The starting design is a helical, 72-residue minibinder against prefoldin from Fungi incertae sedis.

Target: MEENLKQMLIGMQNKMIEDSRQLSTVKAQIQAKEREKRLSELTYKEVSQIGDNIRTYKSVGKMFLQADKSVLEKEIKGRIDVSNEGIKALEKKATYLERNINEINGNLKDIFNRRS

Starting design: MLSSIKYQIIQELLQIVIKLLDKMTPEQREEIMEMFRKTFEAIDNASDEEARRIAQEYKEKFRDFFRKNGLL

The binder sits on helical stretches near both ends of the target chain. Its first helix lies mainly along the target's K6 to M16, and its second covers the target's L5, L108 and F112. Salt bridges join binder D22 to target K6 and binder D44 to target K109. All structures and binding effects here are computed predictions, and none is measured. Each mutant is built on, and compared with, the best design so far, called the working design.

## Mutant 1: I10F, Q15L, F40W

Binder I10 rests on target M16, binder Q15 grazes target Q13, and binder F40 lies against the target's L108, K109 and F112. The mutant comes out behind in the prediction and has no reliable placement. Larger rings may crowd the interface, though no single mutation can be blamed.

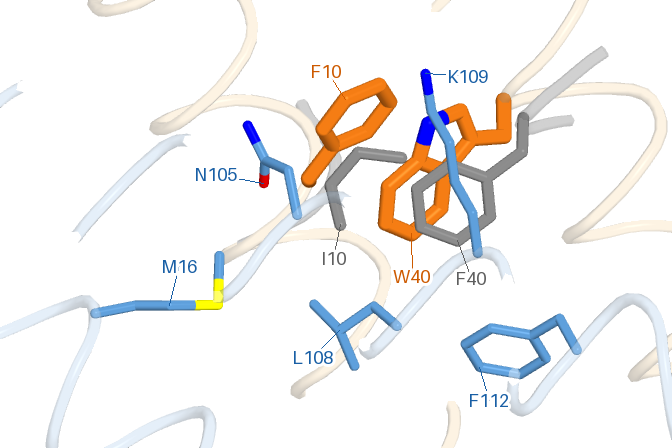
F40W and I10F near target M16, L108, K109 and F112, with old side chains gray, new ones orange and target residues blue. These views use one predicted model apiece and draw its polar contacts as dashes; a bond that most other predictions lack is treated as absent in the text.

## Mutant 2: Y7D, Q11L, R37M

Binder Y7 and Q11 both touch target M16, Y7 also reaches target I101, and binder R37 meets target N113. The prediction is about level, so the working design stays. D7 trades target I101 for a hydrogen bond to target N105, L11 adds the target's Q13 and I17, and M37 adds target K109. Gains and losses may cancel.

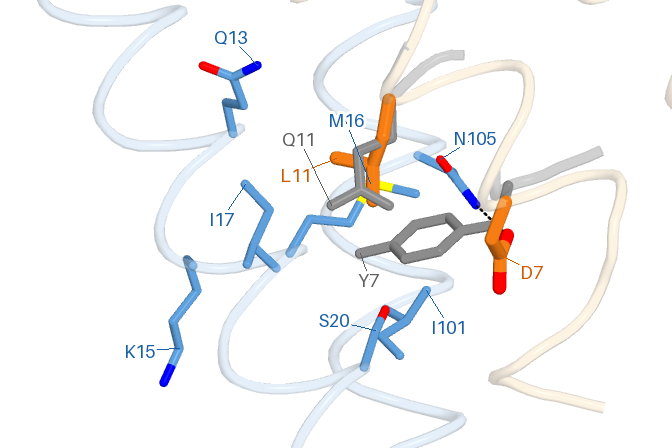
Y7D and Q11L with target Q13, M16, I17, I101 and N105.

## Mutant 3: Y7W, I18V, E30Q

Binder Y7 contacts the target's M16 and I101, binder I18 nestles among the target's L9, I10 and Q13, and binder E30 brushes target R115. Together the mutations are computed to be strongly unfavorable, and the pose becomes uncertain. Tryptophan may be too bulky, or valine too short to fill the space isoleucine leaves.

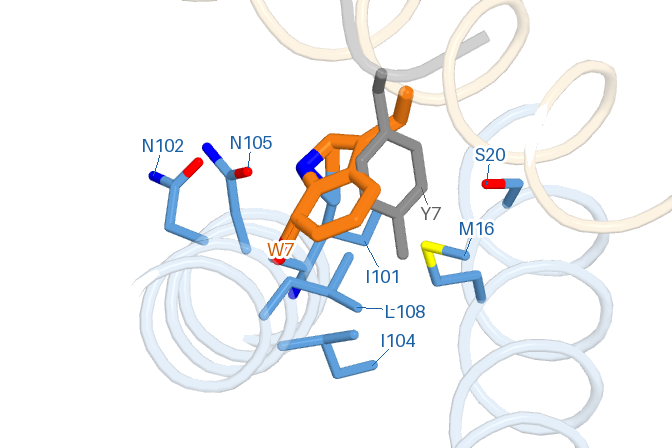
Y7W with target M16, S20, I101 and N105.

## Mutant 4: L14F, Q15L, M33K

Binder L14 sits between the target's L9, Q13 and L108, binder Q15 skims target Q13, and binder M33 covers the target's L5 and F112. This mutant falls far behind in the prediction, without a dependable pose. Burying lysine's charge against nonpolar side chains is probably costly, and the new ring may not fit.

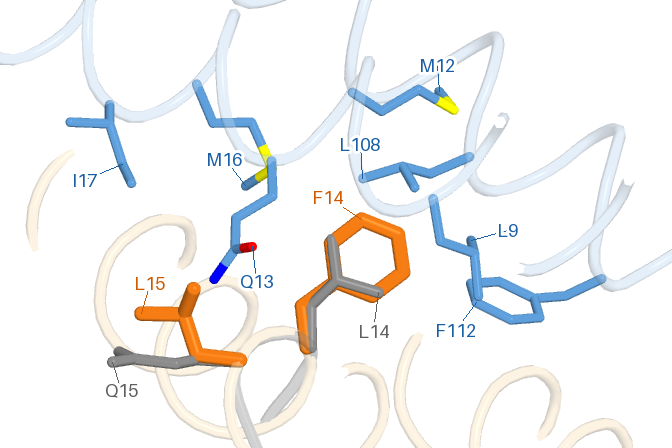
L14F and Q15L laid onto the earlier design's pose, near target L9, Q13, L108 and F112.

## Mutant 5: I10Y, F36P

Binder I10 leans on target M16, and binder F36 on target F112. The pair is computed to be highly unfavorable, leaving the binder's position unresolved. Proline cannot donate a backbone hydrogen bond and likely disrupts the second helix, although tyrosine's bulk could contribute.

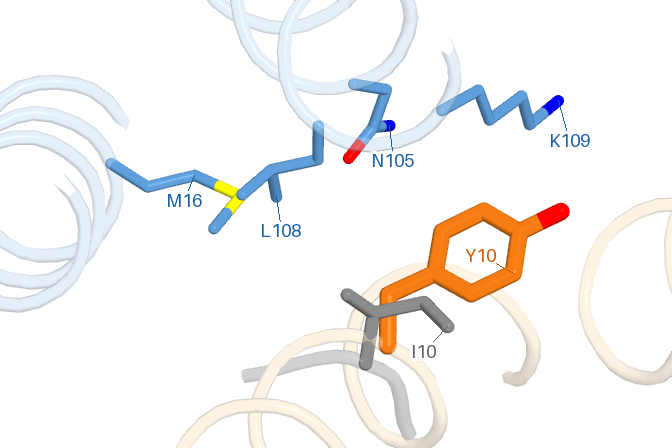
I10Y with target M16, N105, L108 and K109.

## Mutant 6: L2H, F36L

Binder L2, in a loop, touches target N105 and makes a backbone hydrogen bond to target N102. Binder F36 meets target F112. The prediction puts the mutant behind, and no convincing arrangement emerges. Histidine may pack less well than leucine, or a branched side chain may fit poorly against the target's ring.

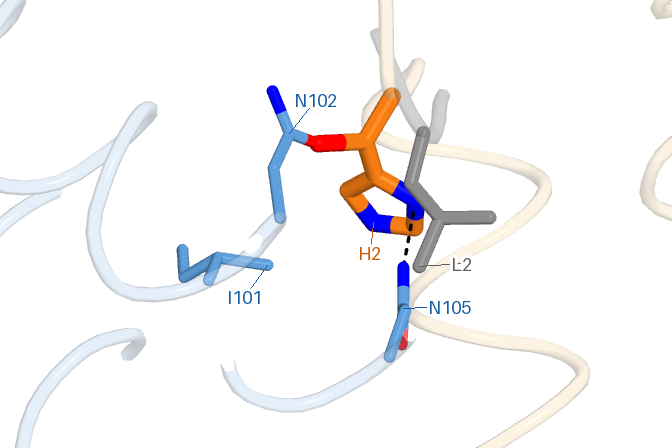
L2H with target I101, N102 and N105.

## Mutant 7: R29M, D44Q

Binder R29 lies against target E2, and binder D44 forms the salt bridge with target K109. Replacing both is computed to be unfavorable, with no trustworthy pose. Each mutation removes a charge opposite to its target neighbor's, so lost attraction is a plausible cause.

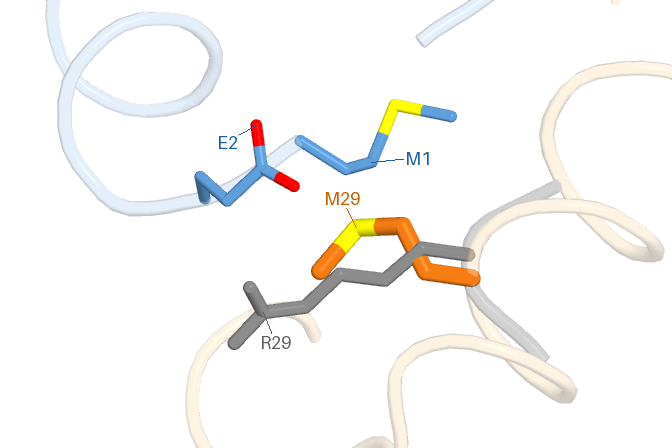
R29M with target M1 and E2.

## Mutant 8: Y7F, I18V, R37K

Binder Y7 touches the target's M16 and I101, binder I18 the target's L9, I10 and Q13, and binder R37 the target's N113. The mutant comes out far behind in the prediction and lacks a settled placement. All three mutations are conservative, but I18V also appears in mutant 3, which makes it a suspect without isolating it.

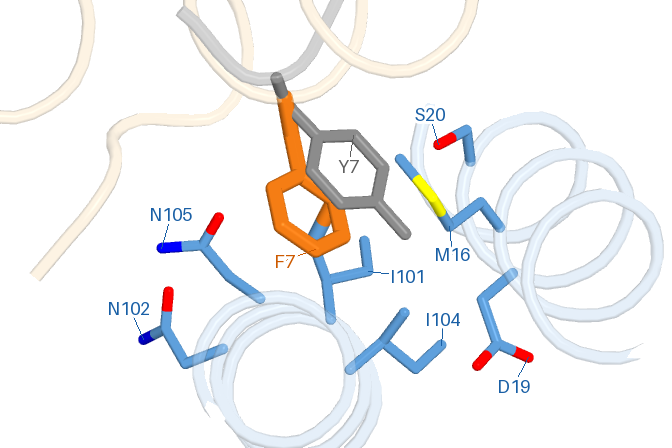
Y7F with target M16, S20, I101 and N105.

## Mutant 9: Q15G, F40M

Binder Q15 is only just within reach of target Q13, while binder F40 presses on the target's L108, K109 and F112. This pair comes out ahead in the prediction and becomes the working design.

G15 remains peripheral, and M40 keeps the same partners. Binder Q11 now reaches target I17, and binder L14 and R37 reach target F112. Flexible methionine may let the helices settle closer, though the glycine could also matter.

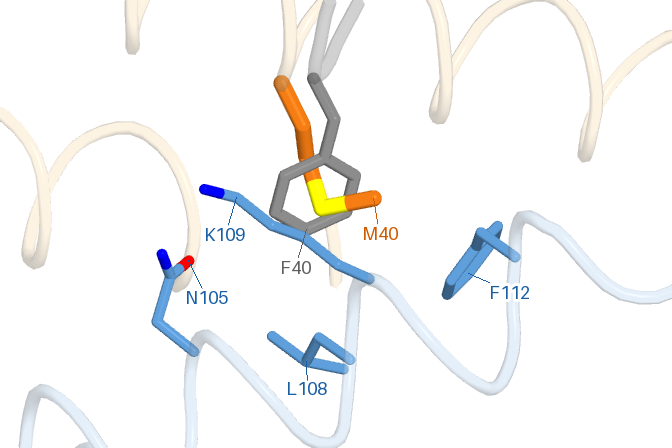
F40M with target N105, L108, K109 and F112.

## Mutant 10: Q11L, M33F

Binder Q11 lies on the target's M16 and I17, and binder M33 on the target's L5 and F112. The mutations are computed to be favorable, and both are carried forward.

L11 adds target Q13, and F33 keeps methionine's partners. Binder I18 gains target K6 and binder M40 gains target N105, while binder L14 loses target F112. Both new side chains plausibly suit these nonpolar patches. Q11L also appears in the level mutant 2, so its own share is unclear.

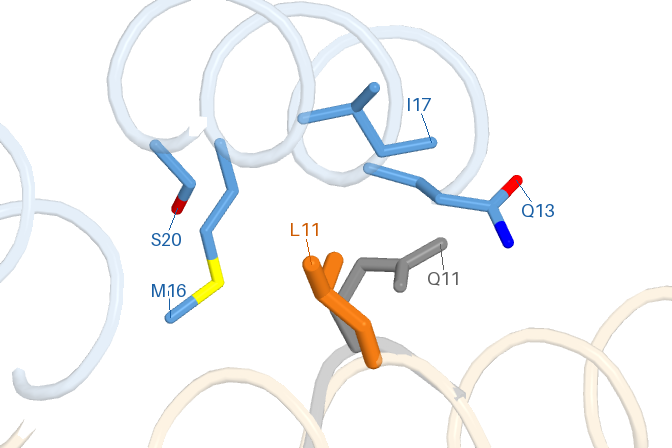
Q11L with target Q13, M16, I17 and S20.

## Mutant 11: I18K, L21H

Binder I18 is now surrounded by the target's K6, L9, I10 and Q13, and binder L21 touches the target's L5 and K6. In the prediction the mutant drops far behind, with no clear docking position. Polar side chains likely spoil the hydrophobic packing, and the lysine may be repelled by target K6.

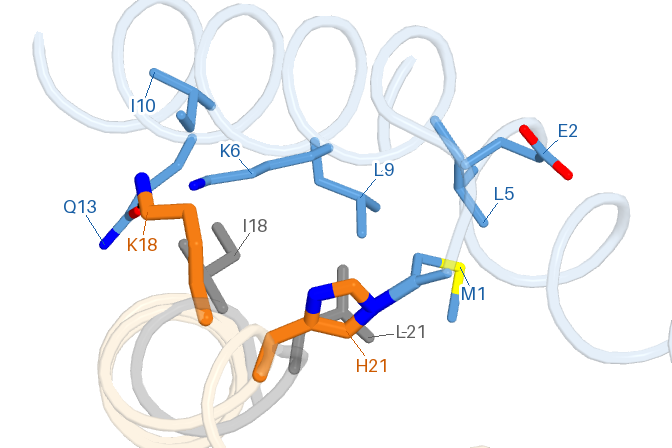
I18K and L21H with target L5, K6, L9, I10 and Q13.

## Mutant 12: L11F, R29M, E34Q

Binder L11 spans the target's Q13, M16 and I17, binder R29 forms a salt bridge with target E2, and binder E34 has no lasting target contact. The combination is computed to be strongly unfavorable, and its pose is unreliable. The ring may be too large, or the lost charge pair may matter, as R29M is shared with mutant 7.

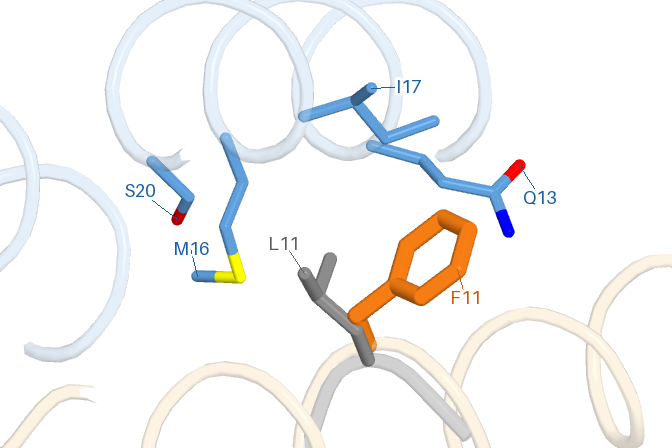
L11F with target Q13, M16, I17 and S20.

## Mutant 13: L14E, M40F

Binder L14 contacts the target's L9, Q13 and L108, and binder M40 the target's N105, L108, K109 and F112. The mutant lands far behind in the prediction and cannot be placed with confidence. Since the starting design accommodates F40, burying glutamate between target leucines is the likelier problem.

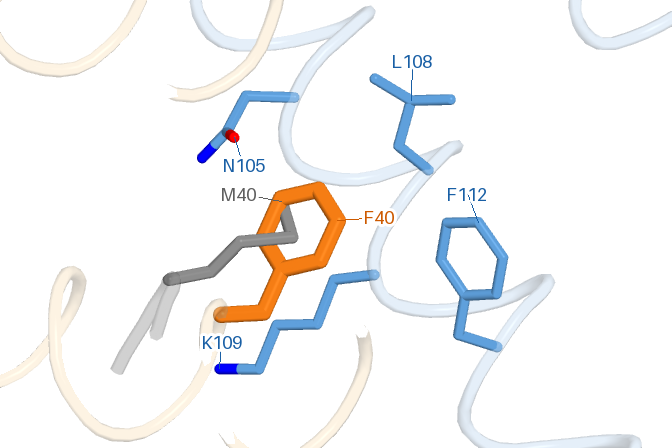
M40F with target N105, L108, K109 and F112.

## Mutant 14: M1S, F36M, R37G

Binder M1 grazes the target's E98 and N102, binder F36 rests on target F112, and binder R37 on target N113. The prediction puts this mutant ahead, making it the working design.

M36 keeps target F112, while S1 and G37 make only glancing contact. Binder L14 regains target F112, binder E41 forms a salt bridge with target K109, and binder D44 hydrogen-bonds to target N105. Binder I10, L14 and L21 lose the target's M16, L9 and L5, respectively. Less bulk may let the second helix reseat toward these polar partners.

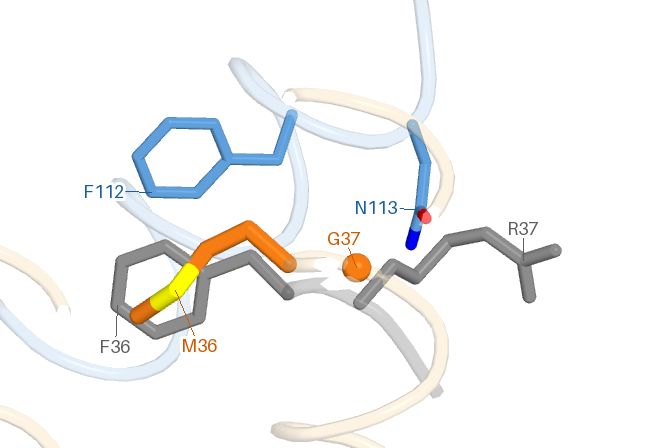
R37G and F36M with target F112 and N113.

## Mutant 15: L21M, M36R

Binder L21 touches target K6, and binder M36 touches target F112. These mutations are computed to be very unfavorable. M21 adds target L5 and R36 still meets target F112, but binder M40 and D44 both lose target N105. Arginine's charge may sit badly in this nonpolar patch, although the contacts hardly explain so large a drop.

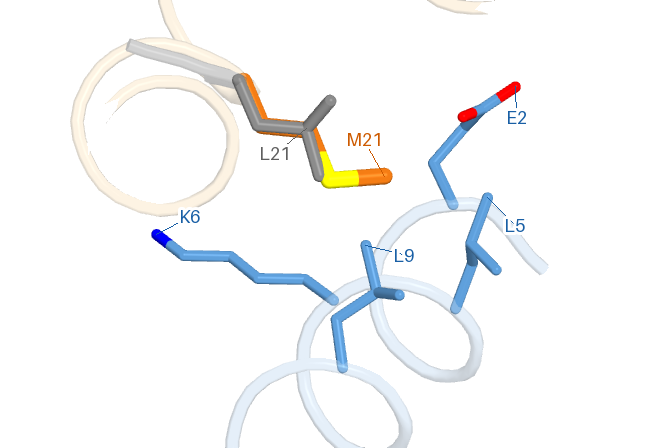
L21M with target E2, L5, K6 and L9.

## Mutant 16: Y7V, F62M

Binder Y7 now lies against the target's S20 and I101, while binder F62, in the third helix, has no persistent target contact. The mutant comes out ahead in the prediction, and both mutations are kept.

V7 rests on target M16, and M62 stays off the interface. Binder E41 now also packs against target K109, while binder M40 loses target N105. Compact valine may fit more easily than a ring, or M62 may adjust the binder's own core.

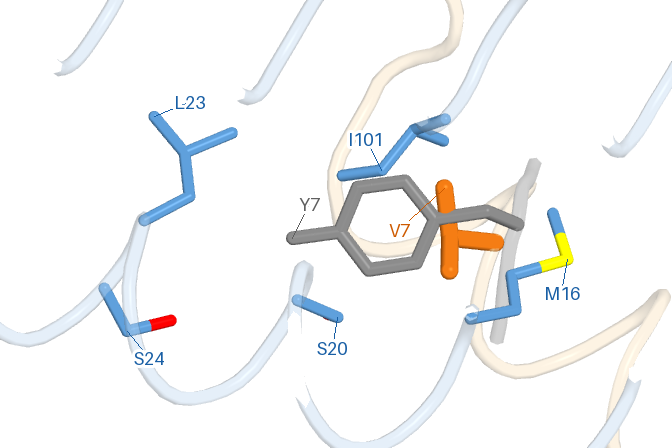
Y7V with target M16, S20 and I101.

## The resulting design and its interface

Mutant 16 is the best design overall, far ahead of the start in the prediction and with a confidently modelled interface. It carries M1S, Y7V, Q11L, Q15G, M33F, F36M, R37G, F40M and F62M.

Final design: SLSSIKVQIILELLGIVIKLLDKMTPEQREEIFEMMGKTMEAIDNASDEEARRIAQEYKEKMRDFFRKNGLL

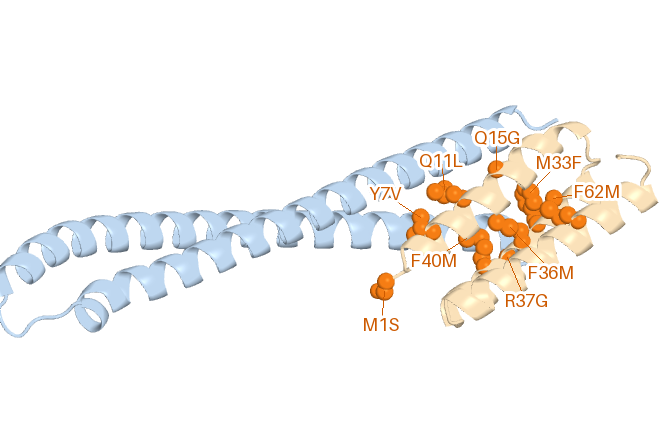
The whole final complex, with the target pale blue, the binder pale orange and side chains that differ from the start as orange spheres.

Because the mutations come in groups, preferences at single positions are inferences. On the binder's first helix, the predictions favor aliphatic side chains: V7 on target M16, L11 across the target's Q13, M16 and I17, L14 reaching the target's L108 and F112, and a full-length I18 against the target's K6, L9, I10 and Q13. They also favor nonpolar cover around target F112, supplied by binder V17, F33, M36 and M40, with the methionines lending flexibility.

At the edges, the favored design pairs opposite charges: binder D22 with target K6, binder E30 with target R114, and binder E41 and D44 with target K109. Binder L2 keeps its backbone hydrogen bond to target N102.

The predictions disfavor mutants that put charge at binder positions 14, 18, 33 or 36, proline in the second helix, or new aromatic rings at 10, 11 or 14. They also argue for caution in shortening binder I18 or neutralizing binder R29 and D44.